Side-chain requirements of a minibinder against a bacterial cyclophilin-like domain

The target, a bacterial cyclophilin-like domain-containing protein, posed a problem of mixed chemistry. Its strands and loops placed leucines, prolines and threonines beside acidic and basic residues, so a binder had to cover nonpolar surface while leaving charged groups either paired or solvated. The structures and binding effects described here were inferred by computation, and none was observed experimentally.

Target sequence: MKLRLEVGNSRITASVIDSGTARDFLSLLPLQLRMGDLHRREKCAHLPRPLSESGTLTKNYEVGDLAYRLPEGDIAVFYRHDGQTVPTGLITIAKANSHLKALSAEGPVDVTIDLAK

Starting 67-residue minibinder: MTEELYEEIYNYLKDAYKFKKEEGNIKNKKDFDRWFKRLAKMALKFPPGLVSEEDMEKVKKELEKLN

Structure prediction before any mutation:
Amino acid sequence: MKLRLEVGNSRITASVIDSGTARDFLSLLPLQLRMGDLHRREKCAHLPRPLSESGTLTKNYEVGDLAYRLPEGDIAVFYRHDGQTVPTGLITIAKANSHLKALSAEGPVDVTIDLAK
Amino acid sequence: MTEELYEEIYNYLKDAYKFKKEEGNIKNKKDFDRWFKRLAKMALKFPPGLVSEEDMEKVKKELEKLN
């Protein structure tokens, strides 16, 4: 199963990692989010409701990860690795491996997230 | 906990706090206390034994100076 993230004229495709958290995230789609920058490594937005925390908890991320930020109820897309962790934890929802440069712009970006057609 | 871990946690939470304030999700002390308590709970259990309640109270006091 795949997601698409639409950022301006760019389309990012991500492969879903199945979990209760991921299924709960999918139930919110389609989403239009104004994602702010955090740590110059991720774009982040608050979700309309918290998700199930039944996915695999990790402090680590890779460039291209779409992840649920605990316990704040945020969704994040990582576009750069700064060598540090997320010490309060993540549940990875999906992984992308291309077109992430579209997310590297300074400041907030508007992102549409939906199932890939 | 080590000074390196303390700095990593503090710097992460400092920037996360600024982000939440700019977002409008932390507007007052009550919001801050609720937010911090949730994050501290995660840091304490992940993994257990690496970070203490005393460690997190230290971090909280340093973050409060940003208000």
């Amino acid at each position: 199963m795949k997601l698409r993230l639409e950022v301006g004229n760019s389309r990012i495709t991500a492969s879903v990692i199945d979990s209760g958290t991921a299924r709960d995230f999918l139930s919110l789609l389609p989403l239009q989010l104004r994602m702010g920058d955090l740590h110059r490594r991720e774009k982040c937005a608050h979700l309309p409701r918290p998700l199930s925390e039944s996915g695999t908890l990790t402090k680590n991320y890779e460039v291209g990860d779409l992840a649920y930020r605990l316990p704040e109820g945020d969704i994040a897309v990582f576009y750069r690795h700064d060598g540090q962790t997320v010490p309060t934890g993540l549940i990875t929802i999906a992984k992308a491996n291309s077109h992430l440069k579209a997310l590297s712009a300074e400041g907030p970006v508007d992102v549409t997230i939906d199932l890939a057609k | 906990m080590t000074e390196e871990l303390y700095e990593e946690i503090y710097n992460y939470l400092k920037d996360a706090y600024k982000f939440k304030k700019e977002e409008g999700n932390i507007k007052n002390k009550k919001d801050f206390d609720r937010w911090f308590k949730r994050l501290a709970k995660m840091a304490l259990k992940f993994p257990p034994g690496l970070v203490s309640e005393e460690d997190m109270e230290k971090v909280k006091k340093e973050l409060e100076k940003l208000n």

The binder met the site with two helices. Each design was compared with the reference, meaning the best sequence up to that point, initially the starting one. All mutations were in the binder.

1. A43I replaced an alanine in the second helix that only grazed target P87. The design was far superior by the score and became the reference. Isoleucine rested against target P87 and T88, and binder Y12 gained a hydrogen bond to T88, although binder M42 lost contact with target L57. The larger aliphatic group probably filled space that alanine had left empty.

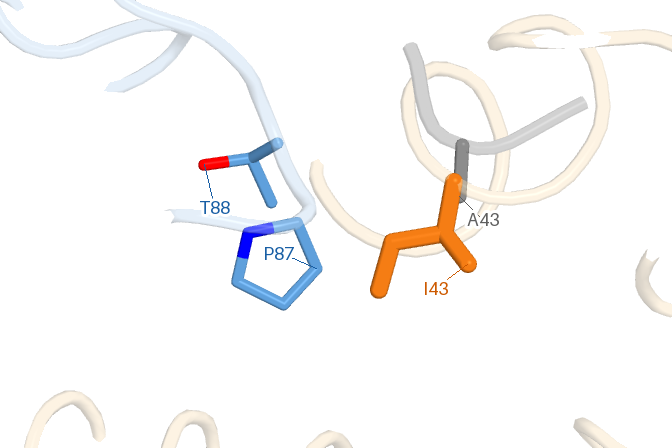
A43I beside target P87 and T88, with the old side chain in gray, the new one in orange and target residues in blue. Here and below, any dashes link polar atoms that lie close in one sampled model; the description keeps to bonds found in a majority of the models.

2. E8L and F19V altered the first helix, where E8 touched target Q84 and hydrogen-bonded to T85, and F19 covered target G36, L38 and C44. The pair was predicted to be damaging and was not retained. L8 kept only the Q84 contact, while V19 scarcely reached L38. Lost aromatic coverage of the target strands was a plausible cause, but neither mutation was tested alone.

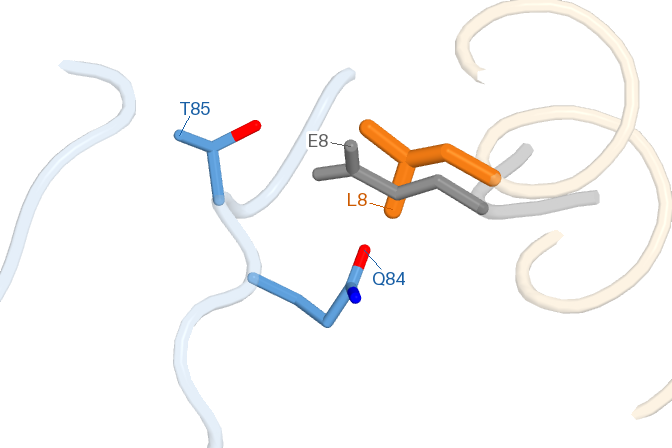
E8L beside target Q84 and T85.

3. E8D shortened the acid bonded to target T85, and L39R replaced a second-helix leucine lying against target P71, E72 and T88. By the score, this design was far inferior. D8 preserved the hydrogen bonds and R39 added a salt bridge to E72, but binder W35 lost its hydrogen bond to E72 and binder K20 its salt bridge to target D74. Arginine may have disturbed this polar network, although its share of the effect was not isolated.

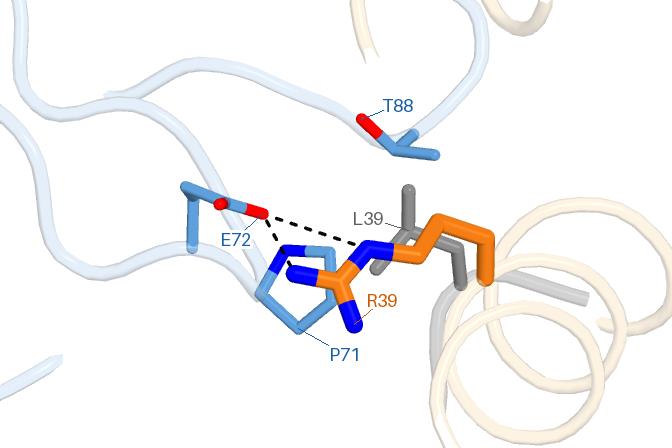
L39R with target P71, E72 and T88.

4. K20N removed the first-helix lysine paired with target D74, while F46D replaced a second-helix ring spanning target L57, T58, K59 and G89. The combination scored as inferior. N20 hydrogen-bonded to target E72, and D46 formed a salt bridge with K59 while keeping a backbone hydrogen bond to it. These exposed polar interactions apparently did not repay the combined loss of nonpolar contact and the D74 pairing.

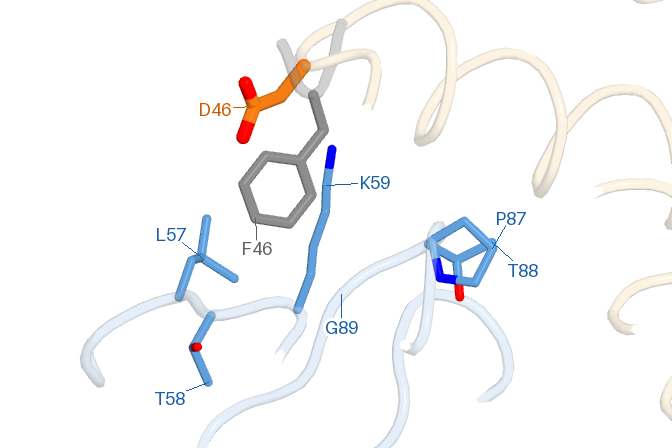
F46D among target L57, T58, K59, P87, T88 and G89.

5. N25R changed a loop asparagine that had no persistent partner on the target. The mutation was predicted to be advantageous and joined A43I in the reference. Arginine lay against target H46, and binder F19 extended its contacts to target D37. The long side chain probably widened the interface by reaching a ring that asparagine could not.

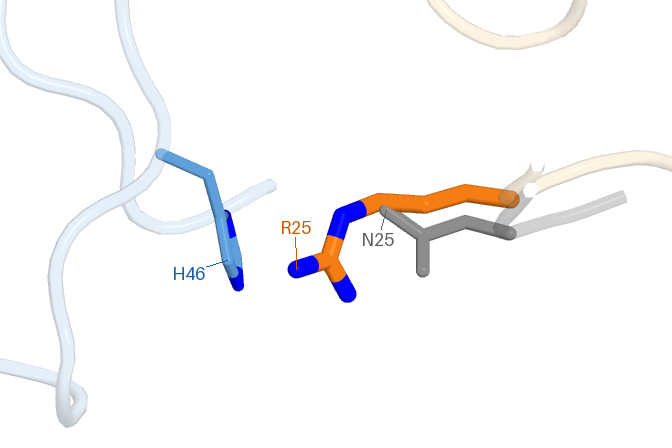
N25R beside target H46.

6. L39F placed an aromatic ring where leucine met target P71, E72 and T88. The result was inferior by the score. Phenylalanine touched the same residues, but hydrogen bonds were lost between binder W35 and target E72 and between the binder Y12 backbone and target H39. As with arginine, extra bulk here may have displaced other contacts.

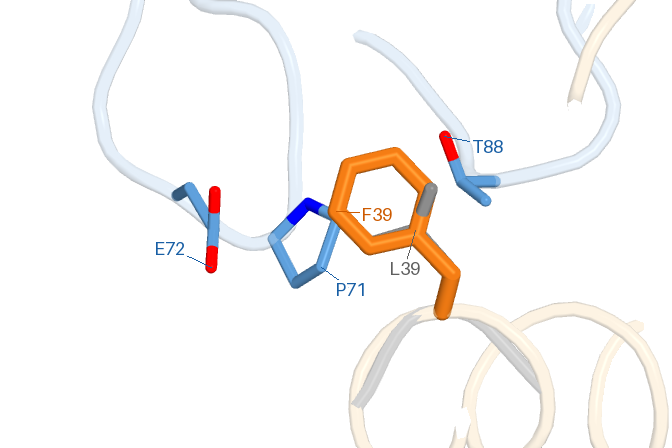
L39F with target P71, E72 and T88.

7. F19R and F46E put charges in place of the rings covering target G36, D37, L38 and C44, and target L57, T58, K59 and G89, respectively. Together they were predicted to be severely damaging. R19 paired with target D74 but approached the like-charged R69, and E46 retained only the backbone hydrogen bond to K59. Uncovering both patches was the likely cause, with the cost of each unresolved.

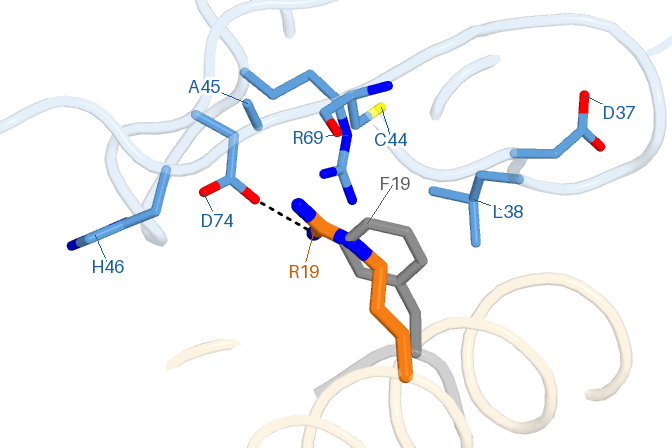
F19R among target D37, L38, C44, A45, H46, R69 and D74.

8. E8S substituted a small hydroxyl side chain for the glutamate contacting target Q84 and T85. It was predicted to be tolerated, and the reference was unchanged. Serine hydrogen-bonded to Q84, while the T85 bonds disappeared, as did the contact of binder I9 with target P87. The new bond may have compensated, or the old ones may have contributed little.

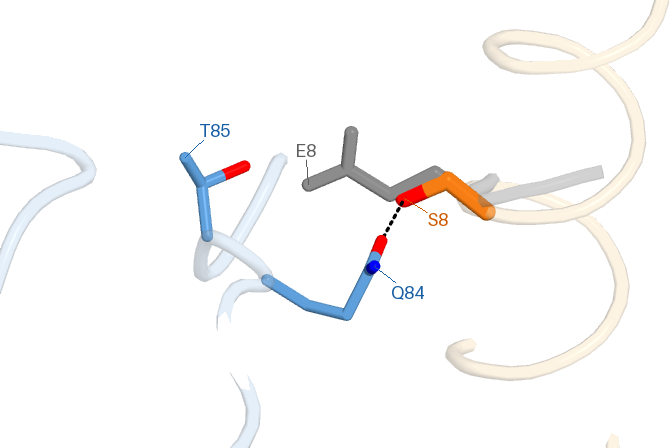
E8S beside target Q84 and T85.

9. E8K reversed the charge of the same glutamate, the hydrogen-bonding partner of target T85. The score was essentially unchanged, and E8 stayed. Lysine merely brushed target Q84 and formed no replacement bond, suggesting that the T85 bonds offered little advantage over hydration.

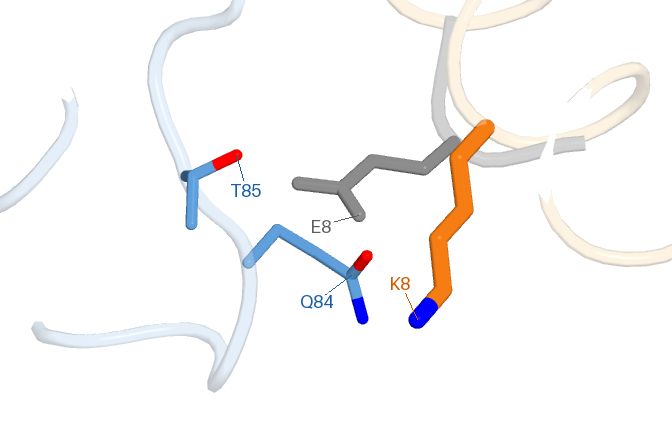
E8K beside target Q84 and T85.

10. I43F enlarged the isoleucine seated against target P87 and T88. This design ranked far inferior to the reference. The ring reached both residues, but binder E8 lost its contacts with target Q84 and T85. Because E8 had been replaceable, that loss more likely signalled a strained fit than caused the decline. The space seemed to suit something larger than alanine but smaller than phenylalanine.

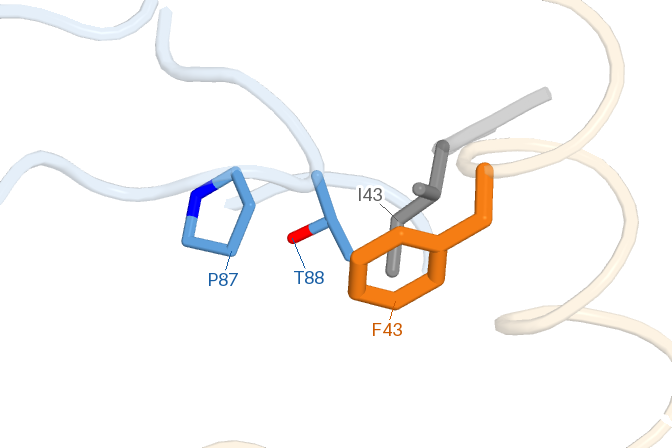
I43F with target P87 and T88.

11. E8R introduced a guanidinium group where glutamate met target Q84 and T85. The prediction was neutral, and the mutation was not carried forward. Arginine leaned on Q84 without bonding to T85, again implying that this position had little preference for charge.

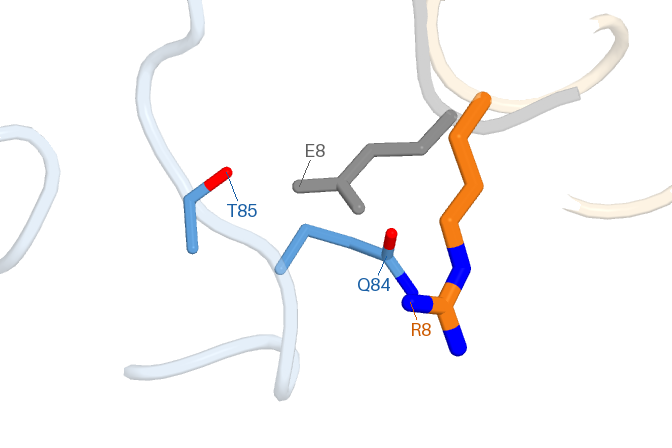
E8R beside target Q84 and T85.

12. Y12Q and F19Y changed two first-helix aromatics. Y12 had contacted target H39, V86 and P87 and hydrogen-bonded to R69 and T88, while F19 covered the patch around target L38. The design was inferior by the score. Q12 bonded instead to target R41, Q84 and the T85 backbone and no longer touched V86. Y19 bonded to the target C44 backbone but left D37. The new hydrogen bonds may not have offset desolvation and reduced packing, though neither mutation could be blamed individually.

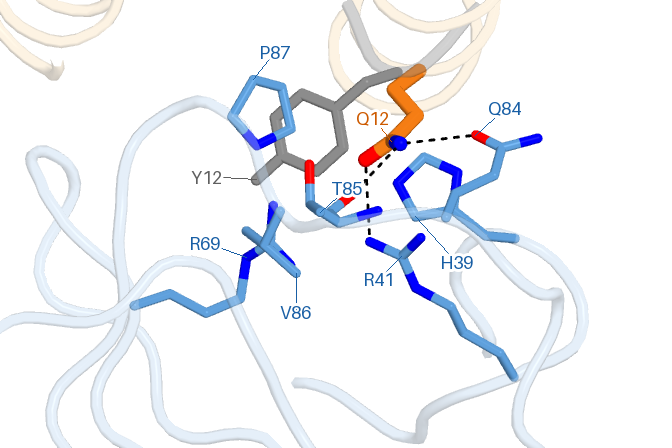
Y12Q among target H39, R41, R69, Q84, T85, V86 and P87.

13. F46L and P47F replaced the ring over target L57, T58, K59 and G89 and the adjacent loop proline, which hardly reached K59. The pair was predicted to be advantageous, and both entered the reference. L46 contacted target L57, K59 and T88 and kept the backbone hydrogen bond, while F47 lay against target K59 and P87. Binder M42 regained L57, and binder Y12 settled against T88. Jointly, the mutations probably made the nonpolar surface more continuous.

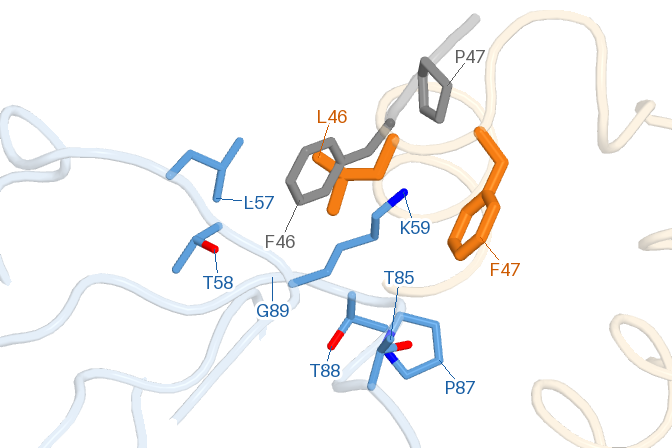
F46L and P47F among target L57, T58, K59, T85, P87, T88 and G89.

14. F47Y added a hydroxyl to the ring touching target K59 and P87. It was predicted to be tolerated without benefit, so F47 remained. Tyrosine kept both contacts and hydrogen-bonded to target T85, a gain perhaps cancelled by the cost of shedding water.

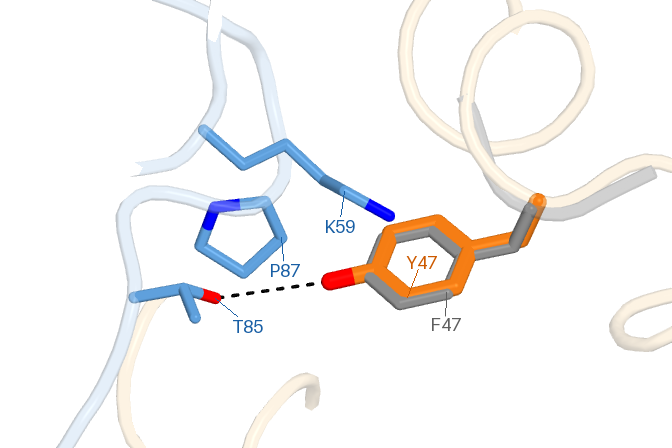
F47Y with target K59, T85 and P87.

15. R25E reversed the charge of the loop residue resting on target H46. By the score, the design was inferior. Glutamate still touched H46, so the contacts did not explain the difference, although a guanidinium group may stack on histidine better than a carboxylate does.

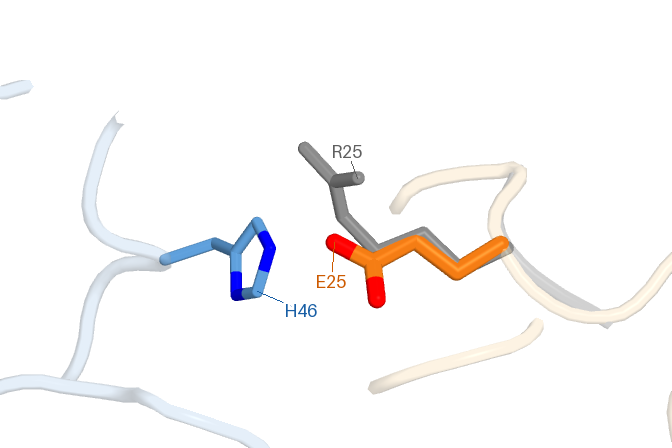
R25E beside target H46.

16. E8K was repeated in the reference containing L46 and F47, where glutamate still engaged target Q84 and T85. It scored about level and was not retained. Lysine again only skimmed Q84, and binder Y12 lost its packing against target T88. Position 8 thus appeared permissive in both backgrounds.

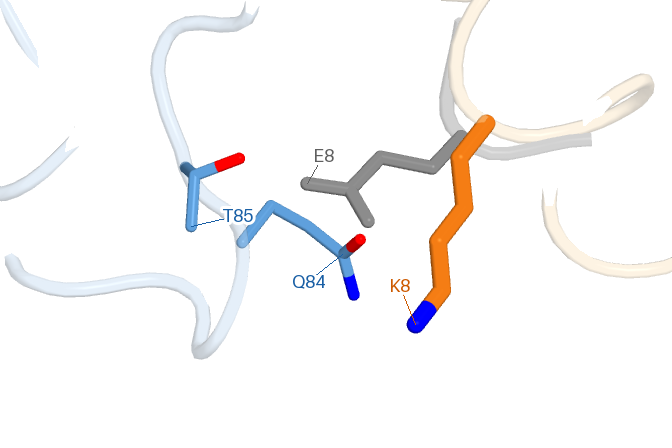
E8K with target Q84 and T85.

17. R25S shortened the side chain that reached target H46. The mutation was predicted to be strongly damaging. Serine had no lasting target contact, binder F19 lost target C44, and binder K20 switched its salt bridge from target D74 to E72. Binder E23 gained a hydrogen bond to H46. These scattered changes suggested that arginine had helped to position this end of the first helix.

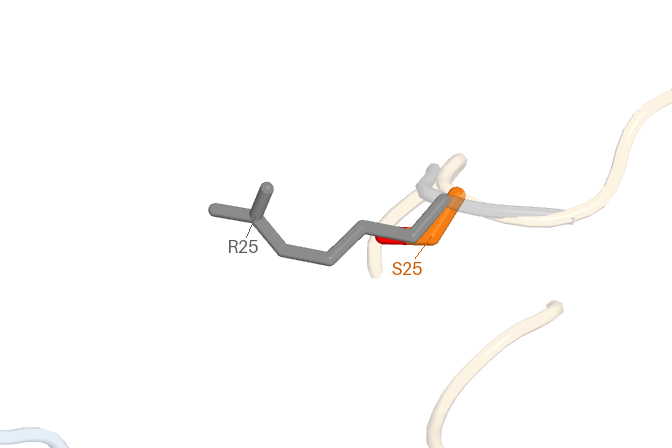
R25S, with the old binder laid onto the new pose and no target residue close enough to be drawn.

Design 13, carrying A43I, N25R, F46L and P47F, was the best overall. It was far superior to the start by the score, and its interface was predicted with confidence.

Final sequence: MTEELYEEIYNYLKDAYKFKKEEGRIKNKKDFDRWFKRLAKMILKLFPGLVSEEDMEKVKKELEKLN

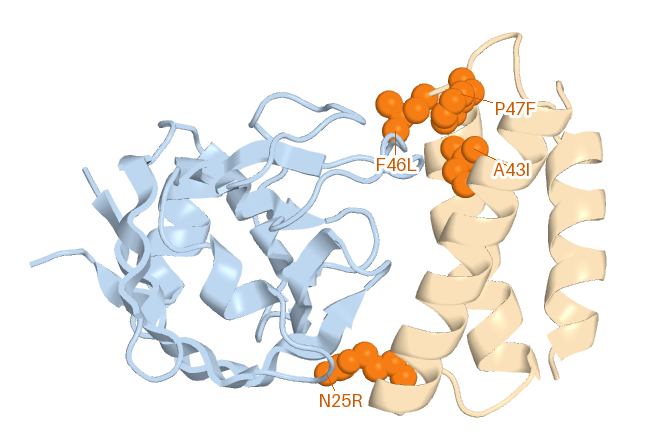
The whole final complex, with the target in pale blue, the binder in pale orange and side chains that differ from the start as orange spheres.

The predictions favored closely fitted nonpolar side chains over the target loops bearing L57, P71, P87 and T88: binder leucine at 39, isoleucine at 43 and the L46–F47 pair, alongside the unvaried M42. Tyrosine served equally at 47, and arginine was preferred at 25, against target H46. On the first helix, the favored designs kept Y12 near target H39 and P87, F19 over target L38 and C44, and K20 paired with target D74, although the evidence for these came only from double mutations. Position 8 accepted glutamate, serine, lysine or arginine. The predictions disfavored phenylalanine at 39 or 43, serine or glutamate at 25, and combinations that put charge at 19, 39 or 46. Additional hydrogen bonds or salt bridges did not make up for lost nonpolar fit.